Client: My target is a DUF985 domain-containing protein from Actinomycetes: MTGIRRPATAEALDLQPHPEGGWYRETWRGEVTFRPPGYDGERATATAIYFLLTPGEESRWHVVRSAELWLWHGGGPLRLLLGGDGEQPDTRNPTELVLGTDLAAGQRPQAVVPPGVWQAARPAGDGEALVSCVVSPGFDFTDFRLLPEGNNGKAGNE

The starting design is a 78-residue minibinder: GYRGLTRRQRRQLRRKLAAAVEWIALIVEQAENPRQARRAFRSLMRHVRASLRSSGLSEENIEQALRELEEIFEEELQ

Predicted complex (target, then binder):
């Protein structure tokens, strides 16, 4: 085991490591299900998680079939990167968004990642960032694809 | 073994088990200790159950898949 010690916030909220990086727990899975066009089965109408990134951690480049709403809750600002809808993320010139409450600086407390758009994230400041992520149609682990670890596909090439 | 799977269900099961095995490897690699790994694994199994149910698999086939994944997890954990 070579993992990072669980941060105090993750311990308090009972979060576990996410394959993309950071810490999460599913907090809600809608009981209503349906068969959305283009999916290979039923999905909940929506799912939600807590998601935590601490300094030095990142959400690695990944893509989800459904739209994903990021909702900032507290701590420091969070940089969210969008890498387009191609087979691989455009890591050289991603769109950047900053989640937080400093509206004058252009921060916004929520953002939507469109379906099929590559995304990555990391803390934008010195503190941890706590968000919720809502996926609709609801998350199925097979709708998720991580950029392979064995290349330089880590989040936020500078 | 699995019983009564349609061709579509068999394809989906194979794909979903392969994806779950990849997630298991990441859980074991990332966990600080076996207790944390087991908590993350249990969380993954809830996701796998929901996903297989959405593919229309019987509860018997779902439980078989979860047993197979648990065996893989325990081997990886050692």
């Amino acid at each position: 085991m070579t993992g990072i010690r669980r941060p105090a916030t993750a311990e308090a909220l009972d979060l576990q490591p996410h394959p993309e990086g950071g810490w999460y727990r599913e907090t809600w899975r809608g009981e209503v299900t349906f068969r959305p066009p283009g999916y290979d089965g039923e999905r909940a109408t929506a799912t939600a998680i807590y998601f935590l990134l601490t300094p030095g951690e990142e959400s690695r480049w990944h893509v989800v079939r459904s739209a994903e709403l990021w909702l900032w809750h507290g701590g420091g600002p969070l940089r969210l990167l969008l890498g387009g809808d191609g087979e691989q993320p455009d890591t050289r010139n991603p769109t950047e968004l900053v989640l937080g409450t400093d509206l004058a600086a252009g921060q916004r407390p929520q953002a939507v990642v469109p379906p099929g758009v590559w995304q990555a994230a990391r803390p934008a400041g010195d503190g941890e960032a706590l968000v919720s992520c809502v996926v609709s149609p609801g998350f199925d682990f097979t709708d998720f694809r991580l950029l392979p670890e064995g290349n330089n596909g880590k989040a936020g090439n500078e | 073994g699995y019983r009564g799977l349609t061709r579509r269900q068999r394809r989906q099961l194979r794909r979903k088990l392969a994806a779950a095995v990849e997630w298991i490897a990441l859980i074991v690699e990332q966990a600080e200790n076996p207790r944390q790994a087991r908590r993350a694994f249990r969380s993954l199994m809830r996701h796998v159950r929901a996903s297989l149910r959405s593919s229309g698999l019987s509860e018997e086939n779902i439980e078989q898949a979860l047993r197979e994944l648990e065996e893989i997890f325990e081997e990886e954990l050692q």

How does it sit?

Consultant: All structures and binding effects here are computed predictions, not laboratory measurements. The binder's first two helices surround target Phe141 with Ala19, Ala20, Trp23, Val48 and Ser51. Binder Leu26 and Gln30 rest on target Pro19, and the loop between those helices meets the target's N-terminus. This design is our first incumbent, the best so far, on which mutants are built and against which they are judged.

Client: What does K16Y+W23I do?

Consultant: It ranks far worse, and cannot be placed reliably. In helix 1, binder Lys16 originally touches target Thr142, while binder Trp23 spans target Pro19, Phe139, Phe141 and Phe144. Isoleucine probably cannot cover that hydrophobic patch, though neither replacement is isolated.

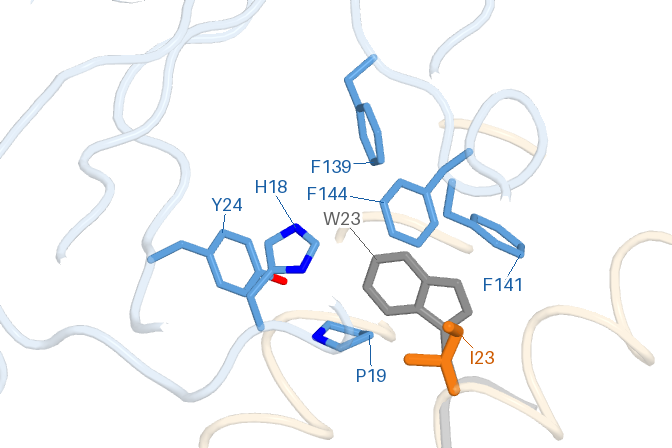
W23I overlaid on the earlier pose near target Pro19, Phe139, Phe141 and Phe144, with the old side chain gray, the new orange and target residues blue. These views use one predicted model apiece and draw its polar contacts as dashes; the text follows the consensus of the predictions, so the two can differ.

Client: And K16Y+Q30H?

Consultant: This mutant is predicted to bind worse. Binder Tyr16 adds target Phe141 to its contacts, and position 30 moves from target Pro19 to Ile4 and Pro17. Binder Ala20 and Ser51 lose Phe141, suggesting disturbed central packing.

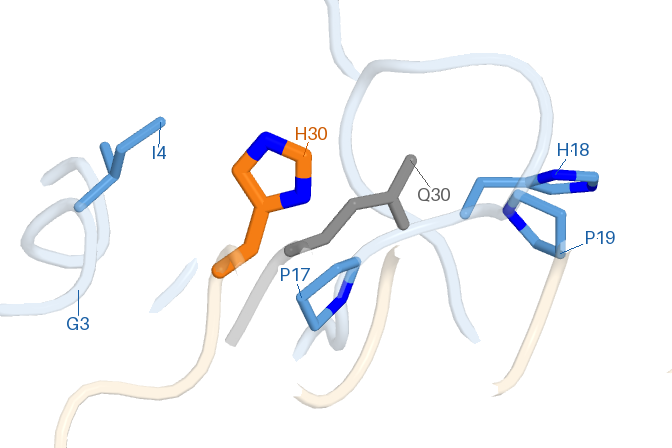
Q30H with target Ile4, Pro17 and Pro19.

Client: What about A50K, in helix 2?

Consultant: It is computed to be unfavorable. The alanine has no consistent partner, whereas lysine lies against target Arg29, where the positive charges probably repel.

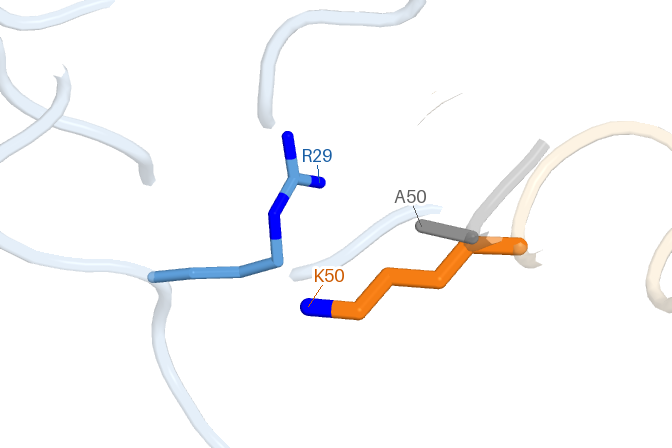
A50K with target Arg29.

Client: How does Q30R+S55I fare?

Consultant: It is predicted to bind far better and becomes the incumbent. Binder Arg30 trades target Pro19 for Pro17 and Gly21, and hydrogen-bonds to the backbone of target His18 and Gly22, a job suited to arginine's long, donor-rich side chain. In helix 2, previously unengaged position 55 now meets target Asp40. Binder Lys16 also gains salt bridges to target Asp40 and Asp140 and a hydrogen bond to Thr142. The replacements share the credit.

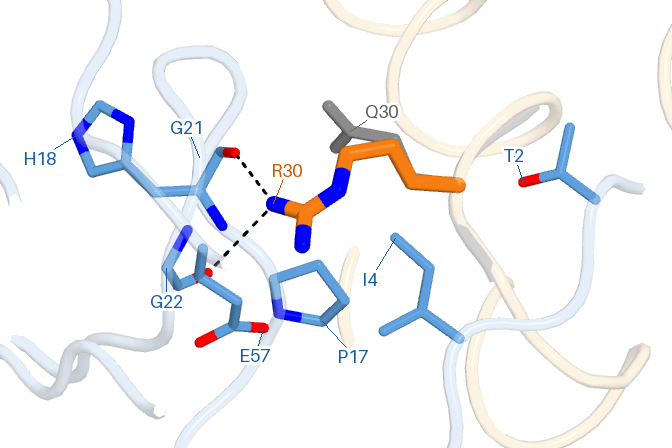
Q30R with target Pro17, His18, Gly21 and Gly22.

Client: What happens with R39D+S51K?

Consultant: It ranks far worse, with no dependable pose. In the incumbent's helix 2, Arg39 pairs with target Asp14, and Ser51 hydrogen-bonds to target Asp140 beside Phe141. Aspartate may repel Asp14, and lysine may be too long for the serine's site.

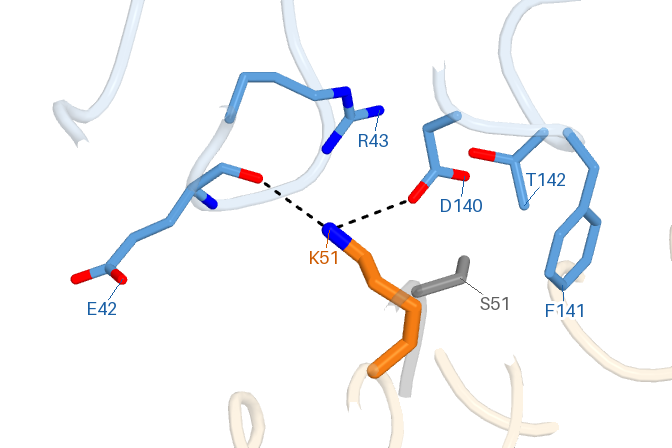
S51K with target Asp140, Phe141 and Thr142.

Client: And I55R?

Consultant: Predicted binding is far worse. Isoleucine rests against target Asp40, which might seem a natural partner for arginine, but the mutant has no trustworthy placement, so contacts cannot explain the loss.

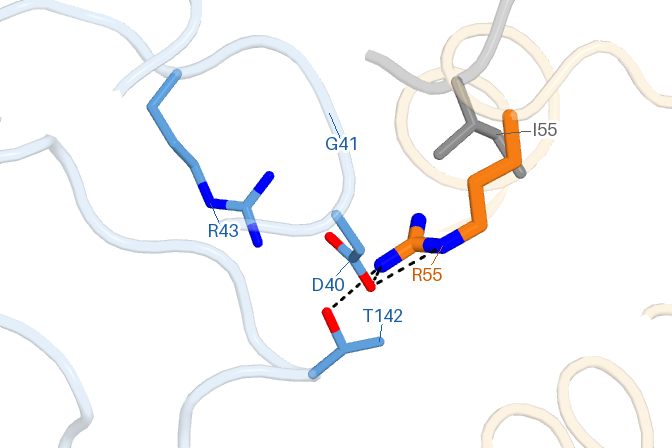
I55R with target Asp40 and Arg43.

Client: What about K16A+H47R?

Consultant: That is computed to be strongly unfavorable. Alanine gives up binder Lys16's salt bridges and hydrogen bond. In helix 2, Arg47 turns histidine's contact with target Glu26 into a salt bridge, but approaches positive target Arg29. Both the lost network and repulsion could contribute.

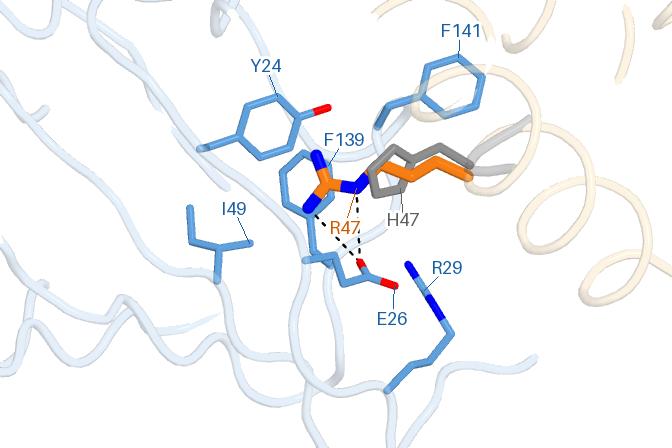
H47R with target Glu26, Arg29 and Phe139.

Client: How does L26M compare?

Consultant: It ranks worse. This helix 1 position keeps target Pro19 and adds Leu146, so the contacts offer no clear reason. Immobilizing flexible methionine may carry a cost.

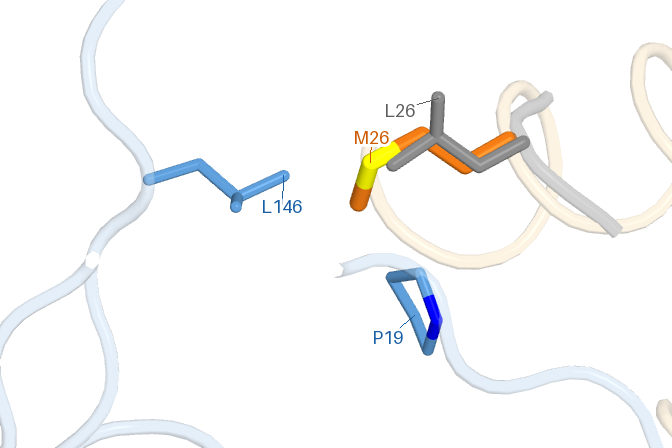
L26M with target Pro19 and Leu146.

Client: And A31L, in the loop?

Consultant: It is predicted to bind worse. Alanine touches target Met1, while leucine meets Pro17 instead. Binder Ala19 loses target Phe141 and binder Trp23 loses target Phe139, suggesting that the added bulk shifts helix 1.

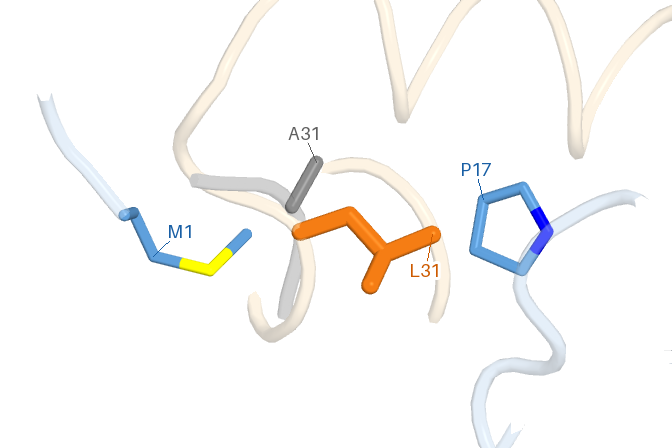
A31L with target Met1 and Pro17, the old binder overlaid on the new pose.

Client: What does L44F do?

Consultant: It ranks better and becomes the incumbent. Leucine at this helix 2 position makes no lasting target contact, but phenylalanine reaches target Phe141, plausibly extending the aromatic cluster around binder Trp23.

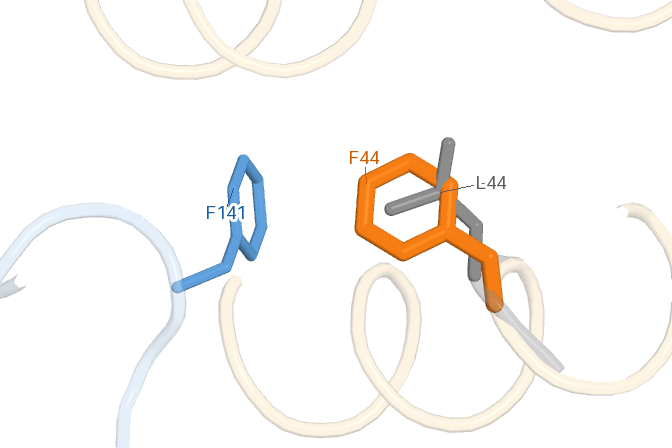
L44F with target Phe141.

Client: And V48L+S51L?

Consultant: This mutant ranks far worse. Both positions still touch target Phe141, but binder Ser51's hydrogen bond to target Asp140 disappears. Leucine against a carboxylate is probably costly, and the larger side chains may crowd the site.

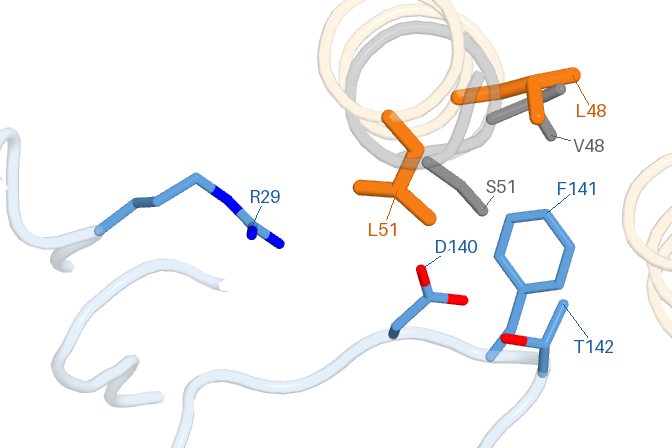
V48L+S51L with target Asp140 and Phe141.

Client: What about R30W+V48I?

Consultant: The pair is computed to be unfavorable. Binder Ile48 keeps target Phe141, and Trp30 keeps target Pro17 and Gly21 while adding Ile4. Arginine's hydrogen bonds to the target backbone vanish, however, and extra packing may not compensate.

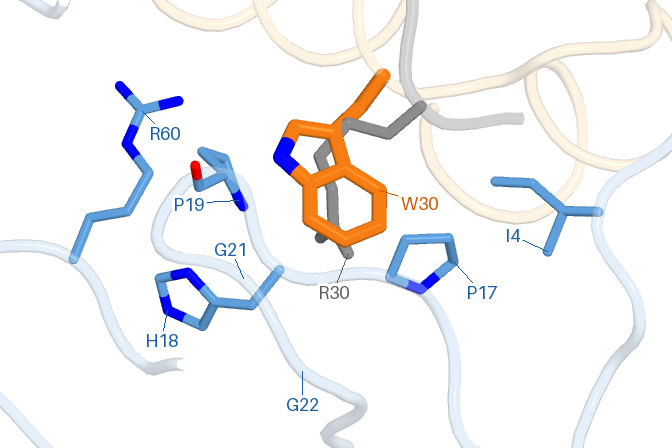
R30W with target Ile4, Pro17, His18, Gly21 and Gly22.

Client: How does N33F fare?

Consultant: It is predicted to bind worse. The loop's asparagine only grazes target Met1, whereas phenylalanine lies on Gly3. Binder Glu29 loses its backbone hydrogen bonds to target Thr2, so the ring may displace the target's N-terminus.

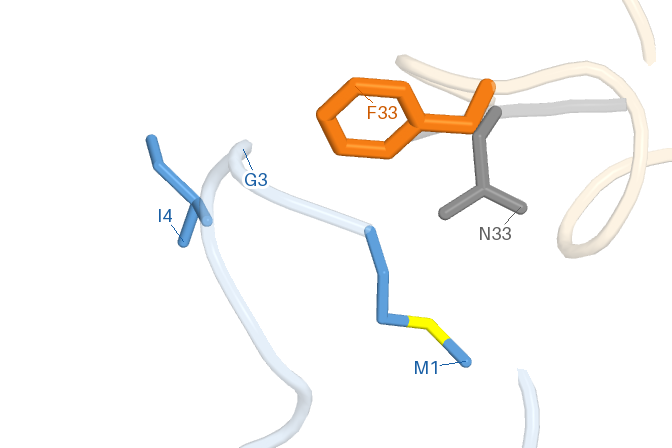
N33F with target Met1, Gly3 and Ile4.

Client: And H47Q+S54G?

Consultant: It ranks about level, so the incumbent stays. Binder Gln47 swaps packing against target Glu26 for a hydrogen bond to Tyr24. Binder Gly54 loses serine's packing against target Glu42 but retains the backbone hydrogen bond, which needs no side chain.

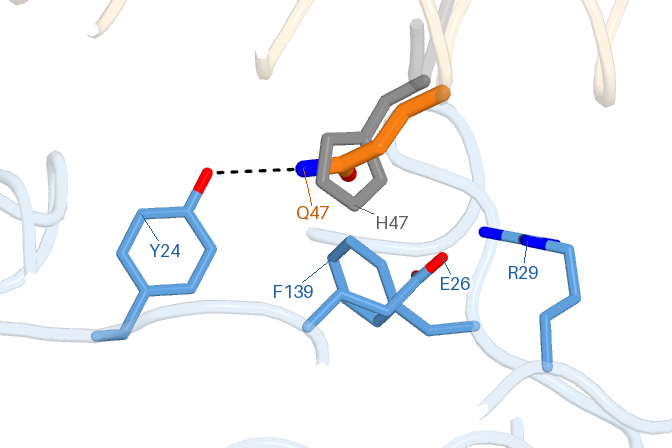
H47Q with target Tyr24 and Glu26.

Client: What happens with E29N+N33M?

Consultant: That ranks worse. Binder position 29 releases target Thr2, which binder Met33 merely brushes. Binder Ala31 and Pro34 also lose target Met1, again suggesting a loosened hold on the N-terminus.

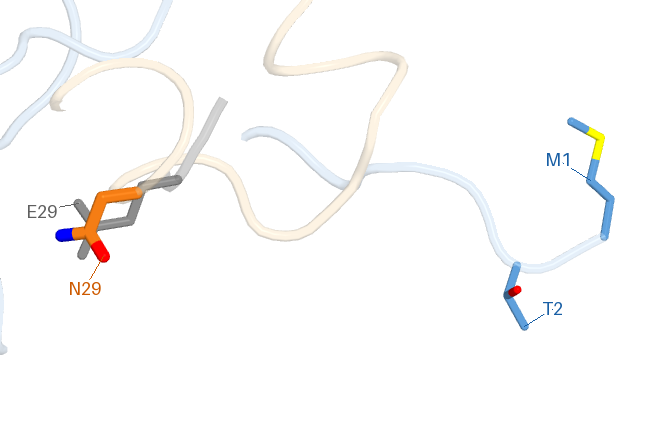
E29N with target Met1 and Thr2.

Client: And A31I?

Consultant: It is predicted to bind far worse. Like leucine, isoleucine leaves target Met1 for Pro17, and here backbone hydrogen bonds to target Thr2 and Gly3 break. This position appears to need a small residue.

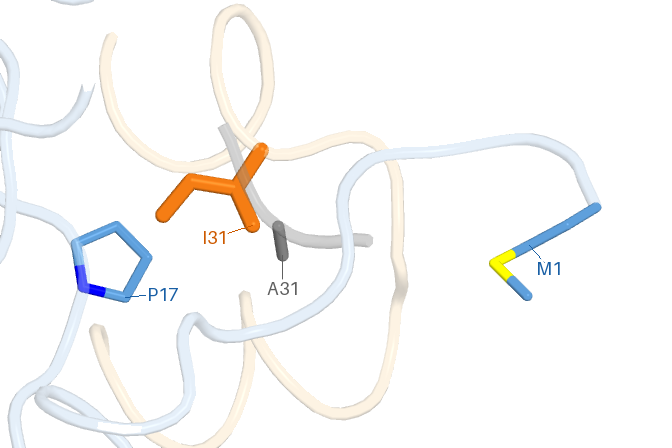
A31I with target Met1 and Pro17.

Client: What about F44L+H47Q?

Consultant: It is computed to be roughly neutral, and the incumbent stays. Binder position 44 loses target Phe141, while Gln47 again exchanges target Glu26 for Tyr24. Either glutamine offsets the loss, or phenylalanine matters less than its earlier gain suggests.

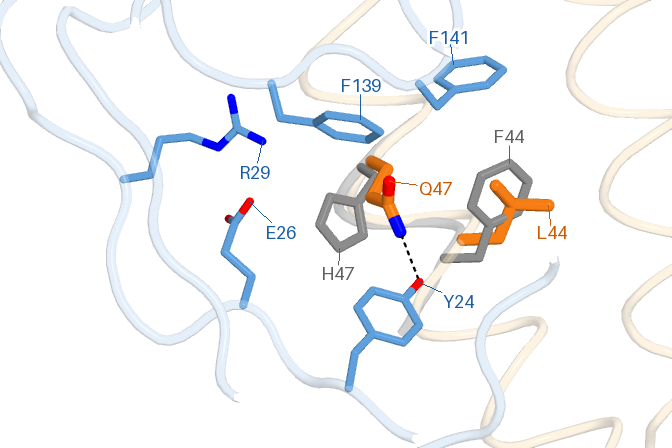
F44L+H47Q with target Tyr24, Glu26 and Phe141.

Client: Which design is best overall?

Consultant: The one carrying Q30R+L44F+S55I, which ranks far better than the start and has a confidently predicted interface: GYRGLTRRQRRQLRRKLAAAVEWIALIVERAENPRQARRAFRSFMRHVRASLRSIGLSEENIEQALRELEEIFEEELQ

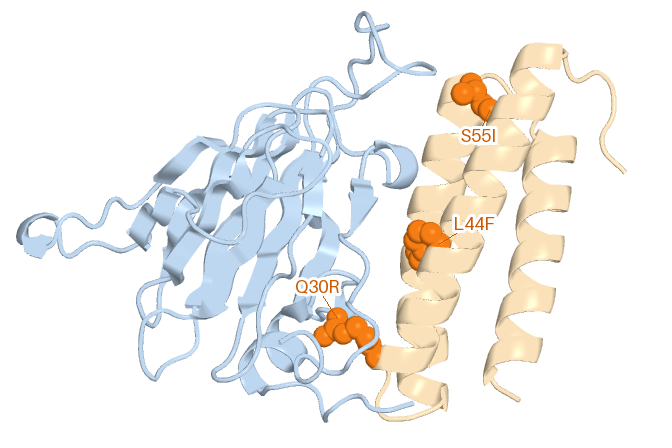
The final complex, with the target pale blue, the binder pale orange and side chains differing from the start as orange spheres.

Client: So what does this target want from a binder?

Consultant: The predictions favor a close hydrophobic fit around target Phe141, made by the binder's aromatic Trp23, compact Ala19, Ala20 and Val48, and, less certainly, Phe44. Around it, they favor binder Lys16 and Ser51 as polar partners for target Asp140, binder Ile55 against target Asp40, and binder Arg30 donating hydrogen bonds to the target backbone. Several of these preferences are inferred from paired replacements. Binder position 47 accepts histidine or glutamine.

They disfavor bulk at binder positions 31 and 33 beside the target's N-terminus, positive charge near target Arg29, and arginine at binder position 55. Trading hydrogen bonds for larger hydrophobic side chains also tends to rank worse.